Engineer: What surface does this nanobody cover on its target, an N-acetylmuramoyl-L-alanine amidase from Alphaproteobacteria?

The target sequence is: MIERETTDTIVIHCADTPDDRDVDMATIKKWHVEERGWSDIGYHFVIRRNGLVEAGRDIKLSGAHARQVNGTSVGVCMVGKENFDPRQFESLRDTVQMLLKLYPDSKVIGHCDVEPKKPNCPGFDVSKWFNEAIPSIDRP

The starting nanobody is: QVQLQESGGGLVQAGGSLRLSCAASGSISGIYLMTWYRQAPGKQREWVATMNSNGVILYASSVEGRFTLSRDNAKNTVYLQMNSLKPEDTAVYYCNLLQRGVDYWGQGTQVTVSS

Here is the predicted structure of the unmutated complex.
């Protein structure tokens, strides 16, 4: 696995799993490693249905979550499909704020914004969410 | 409402160590960020490190490998262990708690690293 030289993007994903299914980082890692043959989970962070945030792939390494930007981005996965829990959104806000402290020039986008063939990922309008959740006055 | 109290600052020689504490009292959410910032005279406030409520930690590159965040949930206290201190680490260190969209700040603790 390769370290990123630069980070300019934070990409928000969903796991595309049923909204009532308990899925954690270890399960997604098992799918990526055992079923896809990858060396590690493709996402850097996983936000579970109850809002718990789990670290995935080492934050310094290139991800395997968005083909076009894996080498310049951090991937954050919201477990579910389209009806996320309020605790997941609170944790997403916190996770993005943490990442913007380390990578302050990064844009925050949805998977669909860089991979149009994934029109339903993450299942909400990330740009609208970001502007409402982290107004420009509160950004680093 | 939440109150934060930093402690553990002082004067130390370069290469030495200090441990800062940030004790929180009041109503603590199950989802929060705890952040250390520092500010040297004549400089802008600098981010040092952040821990979320699940124990996920990020460090600024200038302190990574030398500083370690840890937490004692029973005491609602976060610690910043600072090793291999340099004169450039001299600053007032502030802890910040972000929960439910509200920032809470401590009053700061002075760290002075002499050569």
């Amino acid at each position: 696995m390769i370290e990123r030289e630069t980070t300019d993007t934070i990409v928000i994903h969903c796991a595309d799993t049923p909204d009532d299914r308990d899925v954690d980082m270890a399960t997604i890692k098992k799918w990526h490693v055992e079923e896809r043959g990858w060396s590690d989970i493709g996402y850097h962070f996983v936000i579970r249905r109850n809002g718990l945030v789990e670290a995935g792939r080492d934050i310094k390494l290139s991800g395997a979550h968005a083909r076009q930007v894996n080498g310049t981005s951090v991937g954050v996965c919201m477990v579910g499909k389209e009806n996320f829990d309020p605790r997941q959104f609170e944790s997403l806000r916190d996770t993005v704020q943490m990442l913007l402290k380390l990578y302050p020039d990064s844009k925050v986008i949805g998977h669909c914004d860089v991979e149009p063939k994934k029109p339903n990922c993450p299942g909400f309008d990330v740009s609208k969410w970001f502007n409402e959740a982290i107004p420009s006055i509160d950004r680093p | 409402q939440v109150q934060l109290q930093e402690s553990g600052g002082g004067l130390v020689q370069a290469g030495g160590s200090l441990r800062l504490s940030c004790a929180a009292s009041g109503s603590i959410s199950g989802i929060y960020l705890m952040t250390w910032y520092r500010q040297a005279p004549g400089k802008q406030r600098e981010w040092v490190a952040t821990m979320n409520s699940n124990g996920v930690i990020l460090y600024a590159s200038s302190v990574e490998g030398r500083f370690t965040l840890s937490r004692d949930n029973a005491k609602n206290t976060v610690y910043l262990q600072m090793n291999s201190l340099k004169p450039e680490d001299t600053a007032v260190y502030y802890c910040n708690l972000l929960q439910r969209g509200v920032d809470y700040w401590g009053q700061g603790t002075q760290v002075t690293v002499s050569s």

Analyst: It covers a helix bearing both charged and hydrophobic side chains, along with neighbouring strands and a loop. The structures and outcomes here all come from prediction, with no binding measurements behind them. Numbering runs sequentially along each chain and follows no antibody scheme.

Engineer: What does I31K do in the binder's CDR1?

Analyst: It is predicted to be very harmful, so the starting design remains the running best. Binder I31 rests against target R87 and E90, and lysine trades that packing for a hydrogen bond to target S91. Elsewhere, binder V56 gains target V53, while binder L58 loses target L102. A long, positive side chain may fit poorly near R87.

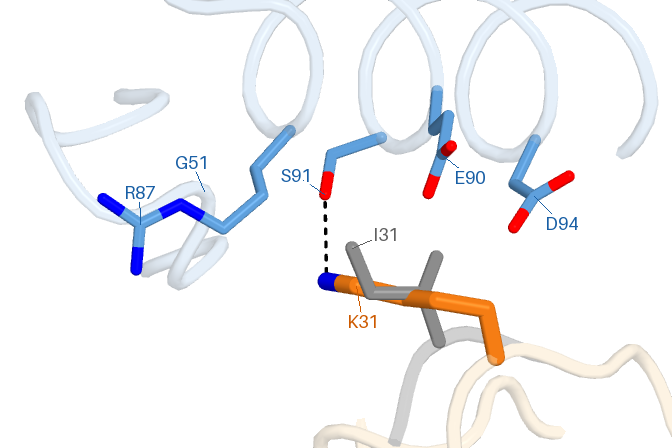
I31K is shown with the old side chain in gray, the new one in orange, and target residues including R87, E90 and S91 in blue. These views use one predicted model apiece and draw its polar contacts as dashes; the text goes by what most predictions agree on, which may be fewer bonds.

Engineer: How about N54Y, in CDR2?

Analyst: That design is a poorer predicted binder and is set aside. Binder N54 lies against target L52 and hydrogen bonds to the backbone of V53. Tyrosine contacts target G51, L52 and V53 without that bond. Its broader contact brings no benefit, perhaps because the ring is too bulky to sit comfortably against this strand.

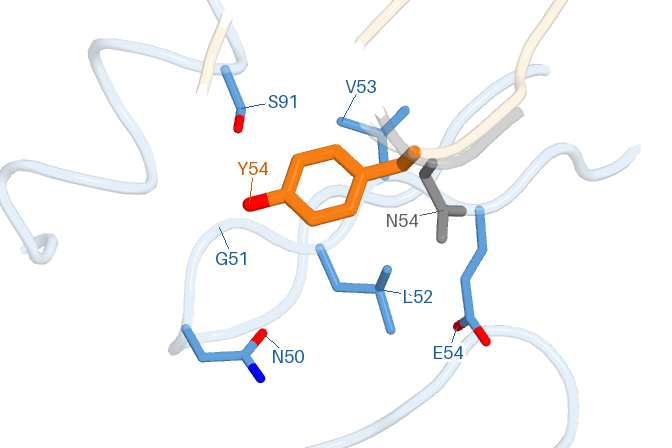
N54Y is shown beside target G51, L52 and V53.

Engineer: And L98Y, in CDR3?

Analyst: It is predicted to bind much more weakly than the start. Binder L98 only grazes target R93 and Q97, yet with tyrosine the nanobody has no reliable placement. There are no new contacts to interpret, though a large ring may lack room beside the helix.

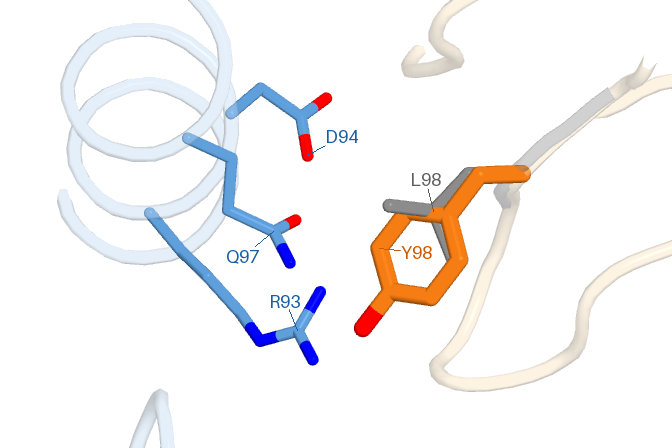
L98Y is shown with the variant laid onto the earlier design's pose, near target R93, D94 and Q97.

Engineer: What happens with L33N, in CDR1?

Analyst: This substitution is predicted to be strongly deleterious and is dropped. Binder L33 sits against target D94 and M98, whereas with asparagine the docking becomes uncertain. Leucine probably provides a hydrophobic partner for the methionine that a polar amide cannot replace.

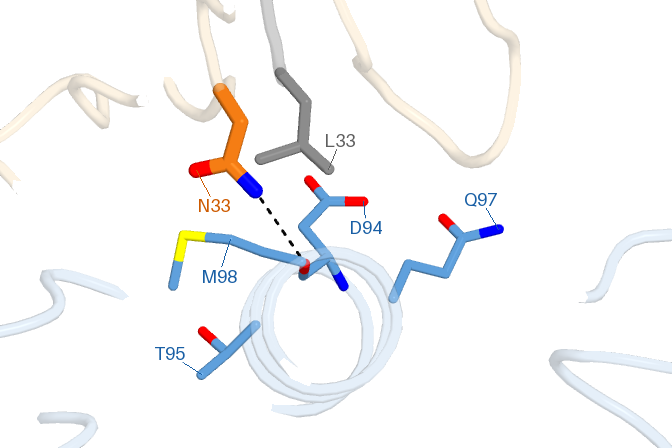
L33N is shown with target D94, Q97 and M98.

Engineer: How does L98W fare in CDR3?

Analyst: It gives a far poorer predicted binder, so the start is still the running best. In place of leucine's faint contact with target R93 and Q97, tryptophan lies against D138, R139 and P140 at the target's C-terminus, and the nanobody adopts a different pose. Together with the tyrosine result, this suggests that the original arrangement accommodates large aromatics poorly here.

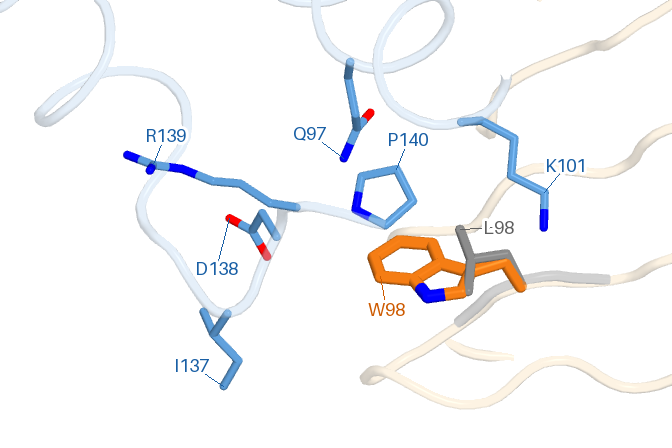
L98W is shown with the old binder laid onto the new pose, near target D138, R139 and P140.

Engineer: What about I31T, in CDR1?

Analyst: It is predicted to be helpful, and this design becomes the running best. Isoleucine's packing against target R87 and E90 gives way to a hydrogen bond from threonine to target D94. The backbone of binder Y32 also gains a hydrogen bond to D94. A short side chain with a hydroxyl suits a carboxylate partner, and it may let the loop settle against the helix in a way that lysine does not.

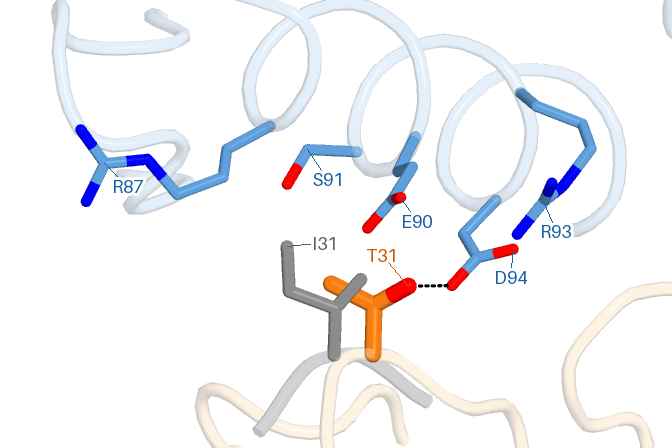
I31T is shown with target R87, E90 and D94.

Engineer: With T31 carried forward, what does L98D do in CDR3?

Analyst: The design is predicted to bind more tightly and takes over as the running best. Leucine only brushes target Q97 in this background, while aspartate forms a salt bridge with target R93. Binder L33 also gains packing against Q97, and binder R100 forms a salt bridge with target E90. The likely advantage is that CDR3 now matches opposite charges along the helix.

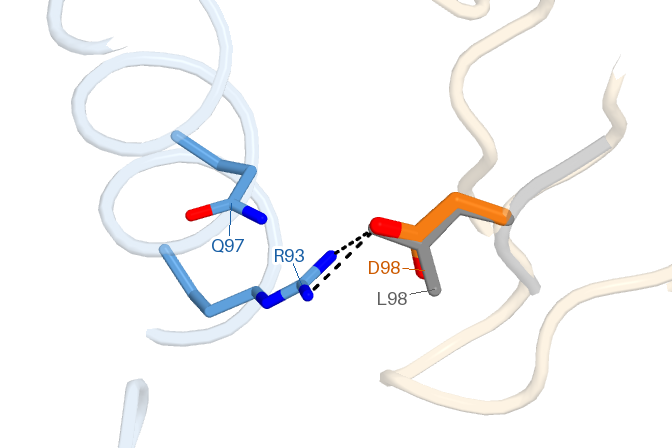
L98D is shown beside target R93 and Q97.

Engineer: Starting from T31 and D98, what follows from D98M?

Analyst: It is predicted to be harmful, so D98 stays. Methionine rests against target Q97, but the salt bridge to R93 disappears, as does the contact between binder L33 and Q97. Nonpolar packing here seems to be worth less than a complementary charge.

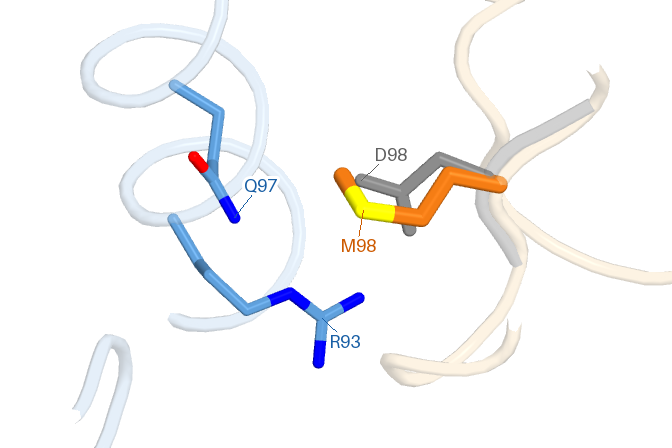
D98M is shown beside target R93 and Q97.

Engineer: And Y59F, in the binder's CDR2?

Analyst: That is predicted to be neutral, and the running best keeps tyrosine. Either ring makes only marginal contact with target L102, which suggests that the hydroxyl contributes little. Neighbouring binder L58 loses its contact with target I59 at no evident cost.

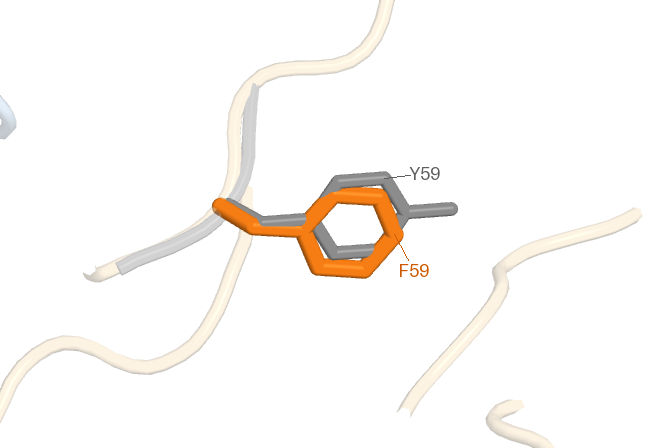
Y59F is shown with no target residue close enough to be drawn.

Engineer: What is the outcome of L33K, in CDR1?

Analyst: It is a far poorer predicted binder and is discarded. In the running best, binder L33 nestles against target D94, Q97 and M98. With lysine, no dependable arrangement of the complex emerges, even though D94 could offer an opposite charge. Since asparagine behaves similarly, this position appears to need a hydrophobic side chain.

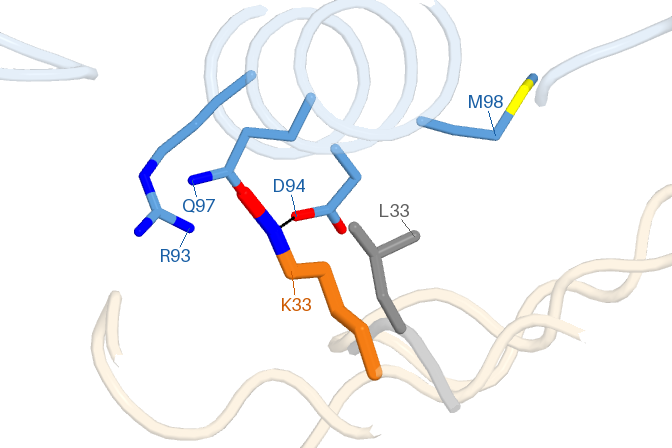
L33K is shown with target D94, Q97 and M98.

Engineer: Next door in CDR1, what does Y32Q do?

Analyst: It is predicted to be harmless, with no gain, and is not carried forward. Binder Y32 hydrogen bonds to target D94 through its backbone, while glutamine leaves only a light touch on D94. Neither the ring nor that backbone bond seems essential in this background.

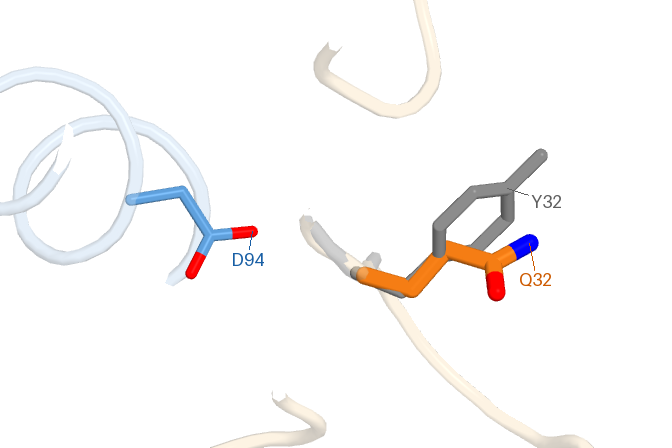
Y32Q is shown beside target D94.

Engineer: How about G101A, in the binder's CDR3?

Analyst: Predicted binding is about the same, so glycine stays. Binder G101 scarcely reaches target R93, and alanine just skims R93 and D138. An added methyl group at this edge of the interface apparently neither obstructs nor helps.

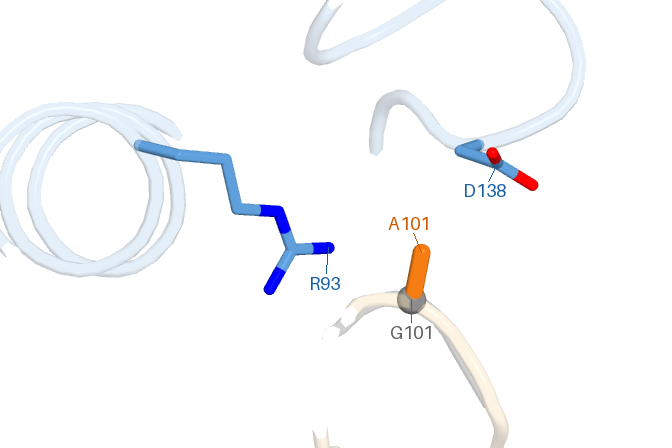
G101A is shown with target R93 and D138.

Engineer: What happens with L58Y, in CDR2?

Analyst: The design is predicted to bind more weakly, and leucine is retained. Binder L58 fits against a hydrophobic patch formed by target I59, M98, L99 and L102. Tyrosine loses L99, keeps the others and reaches target F45. Meanwhile binder V56 loses F45, and binder T50 gains target K101. The larger, more polar ring may displace its neighbour and match the patch less well.

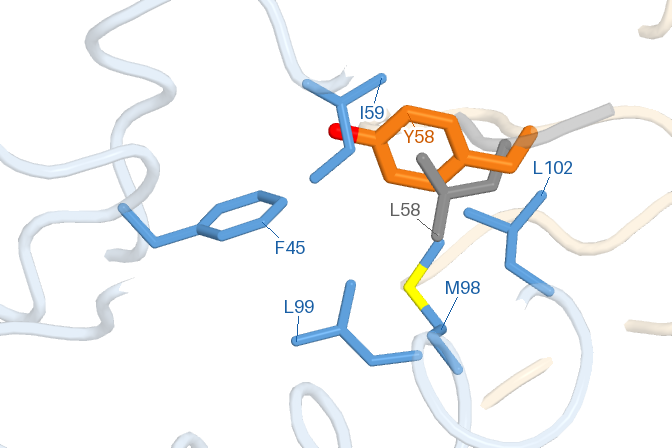
L58Y is shown among target F45, I59, M98, L99 and L102.

Engineer: And N54G, also in CDR2?

Analyst: It is predicted to be neutral, leaving the running best unchanged. Binder N54 contacts target L52 and V53 and hydrogen bonds to the V53 backbone, whereas glycine has no persistent contact with the target. Those interactions therefore look dispensable. This also suggests that the trouble with tyrosine here is its bulk more than the missing hydrogen bond.

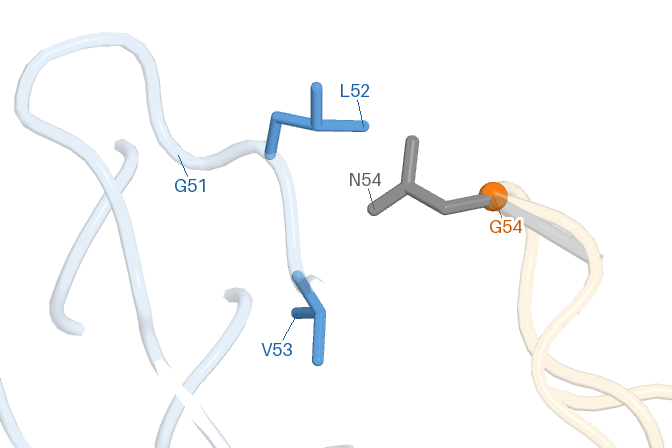
N54G is shown beside target G51, L52 and V53.

Engineer: What does V56L do in that loop?

Analyst: It makes a comparable predicted binder, and valine is kept. Both side chains lie against target F45 and V53. Binder T50 picks up target K101, while binder N54 loses its packing against V53. The site seems to tolerate a slightly larger aliphatic group.

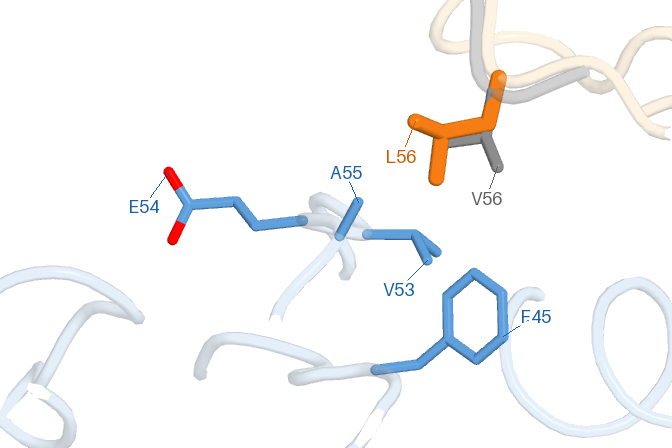
V56L is shown with target F45 and V53.

Engineer: How does T35S fare, in CDR1?

Analyst: It is predicted to be harmless but does not replace the running best. Threonine and serine both make only glancing contact with target K101, and binder T50 gains packing against that lysine. Threonine's methyl group appears to matter little.

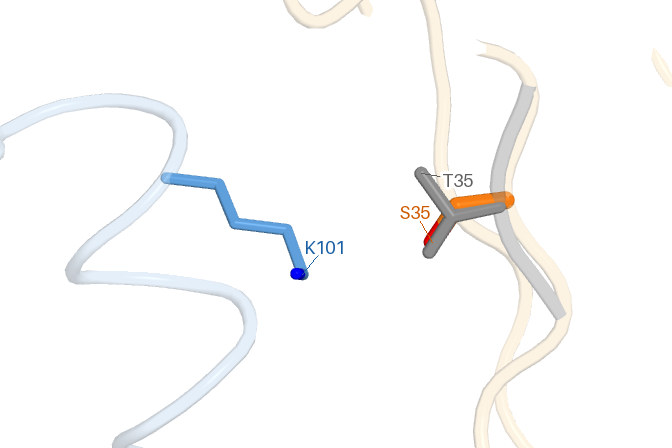
T35S is shown beside target K101.

Engineer: Which design comes out best overall?

Analyst: The one carrying I31T and L98D. It is a far better predicted binder than the start, and its interface is modelled with confidence.

Its sequence is: QVQLQESGGGLVQAGGSLRLSCAASGSISGTYLMTWYRQAPGKQREWVATMNSNGVILYASSVEGRFTLSRDNAKNTVYLQMNSLKPEDTAVYYCNLDQRGVDYWGQGTQVTVSS

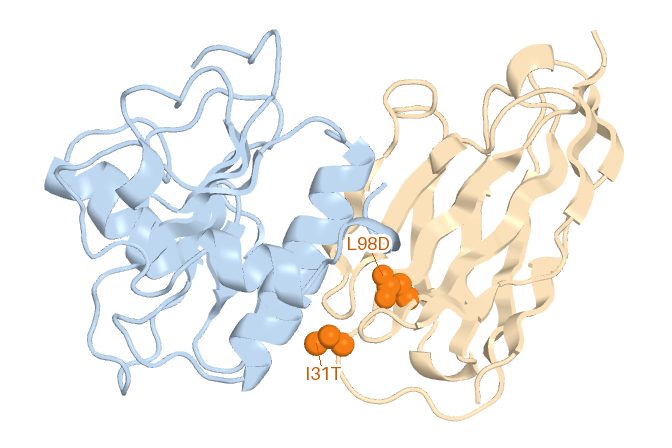
The whole final complex is shown with the target in pale blue, the binder in pale orange, and the side chains changed by I31T and L98D as orange spheres.

Engineer: So what does this target want from a binder?

Analyst: The predictions favor matched polar partners along the charged part of the helix. That means a short hydrogen bond donor at binder position 31 for target D94, an acidic side chain at binder position 98 for target R93, and binder R100 opposite target E90.

On the hydrophobic surface, they favor leucine at binder positions 33 and 58, both against target M98, and valine or leucine at position 56 against target F45 and V53. Other modelled contacts are untested by substitution: binder T50 and N52 meet target M98, and in the framework Y37 hydrogen bonds to target K101, W47 covers target K101 and L102, and E64 forms a salt bridge with target K60.

The substitutions tried at binder positions 32, 35, 59 and 101 make little difference, as does glycine at 54. The predictions favor avoiding lysine at 31, polar or charged side chains at 33, methionine in place of the aspartate at 98, and bulky aromatics at 54, 58 and 98.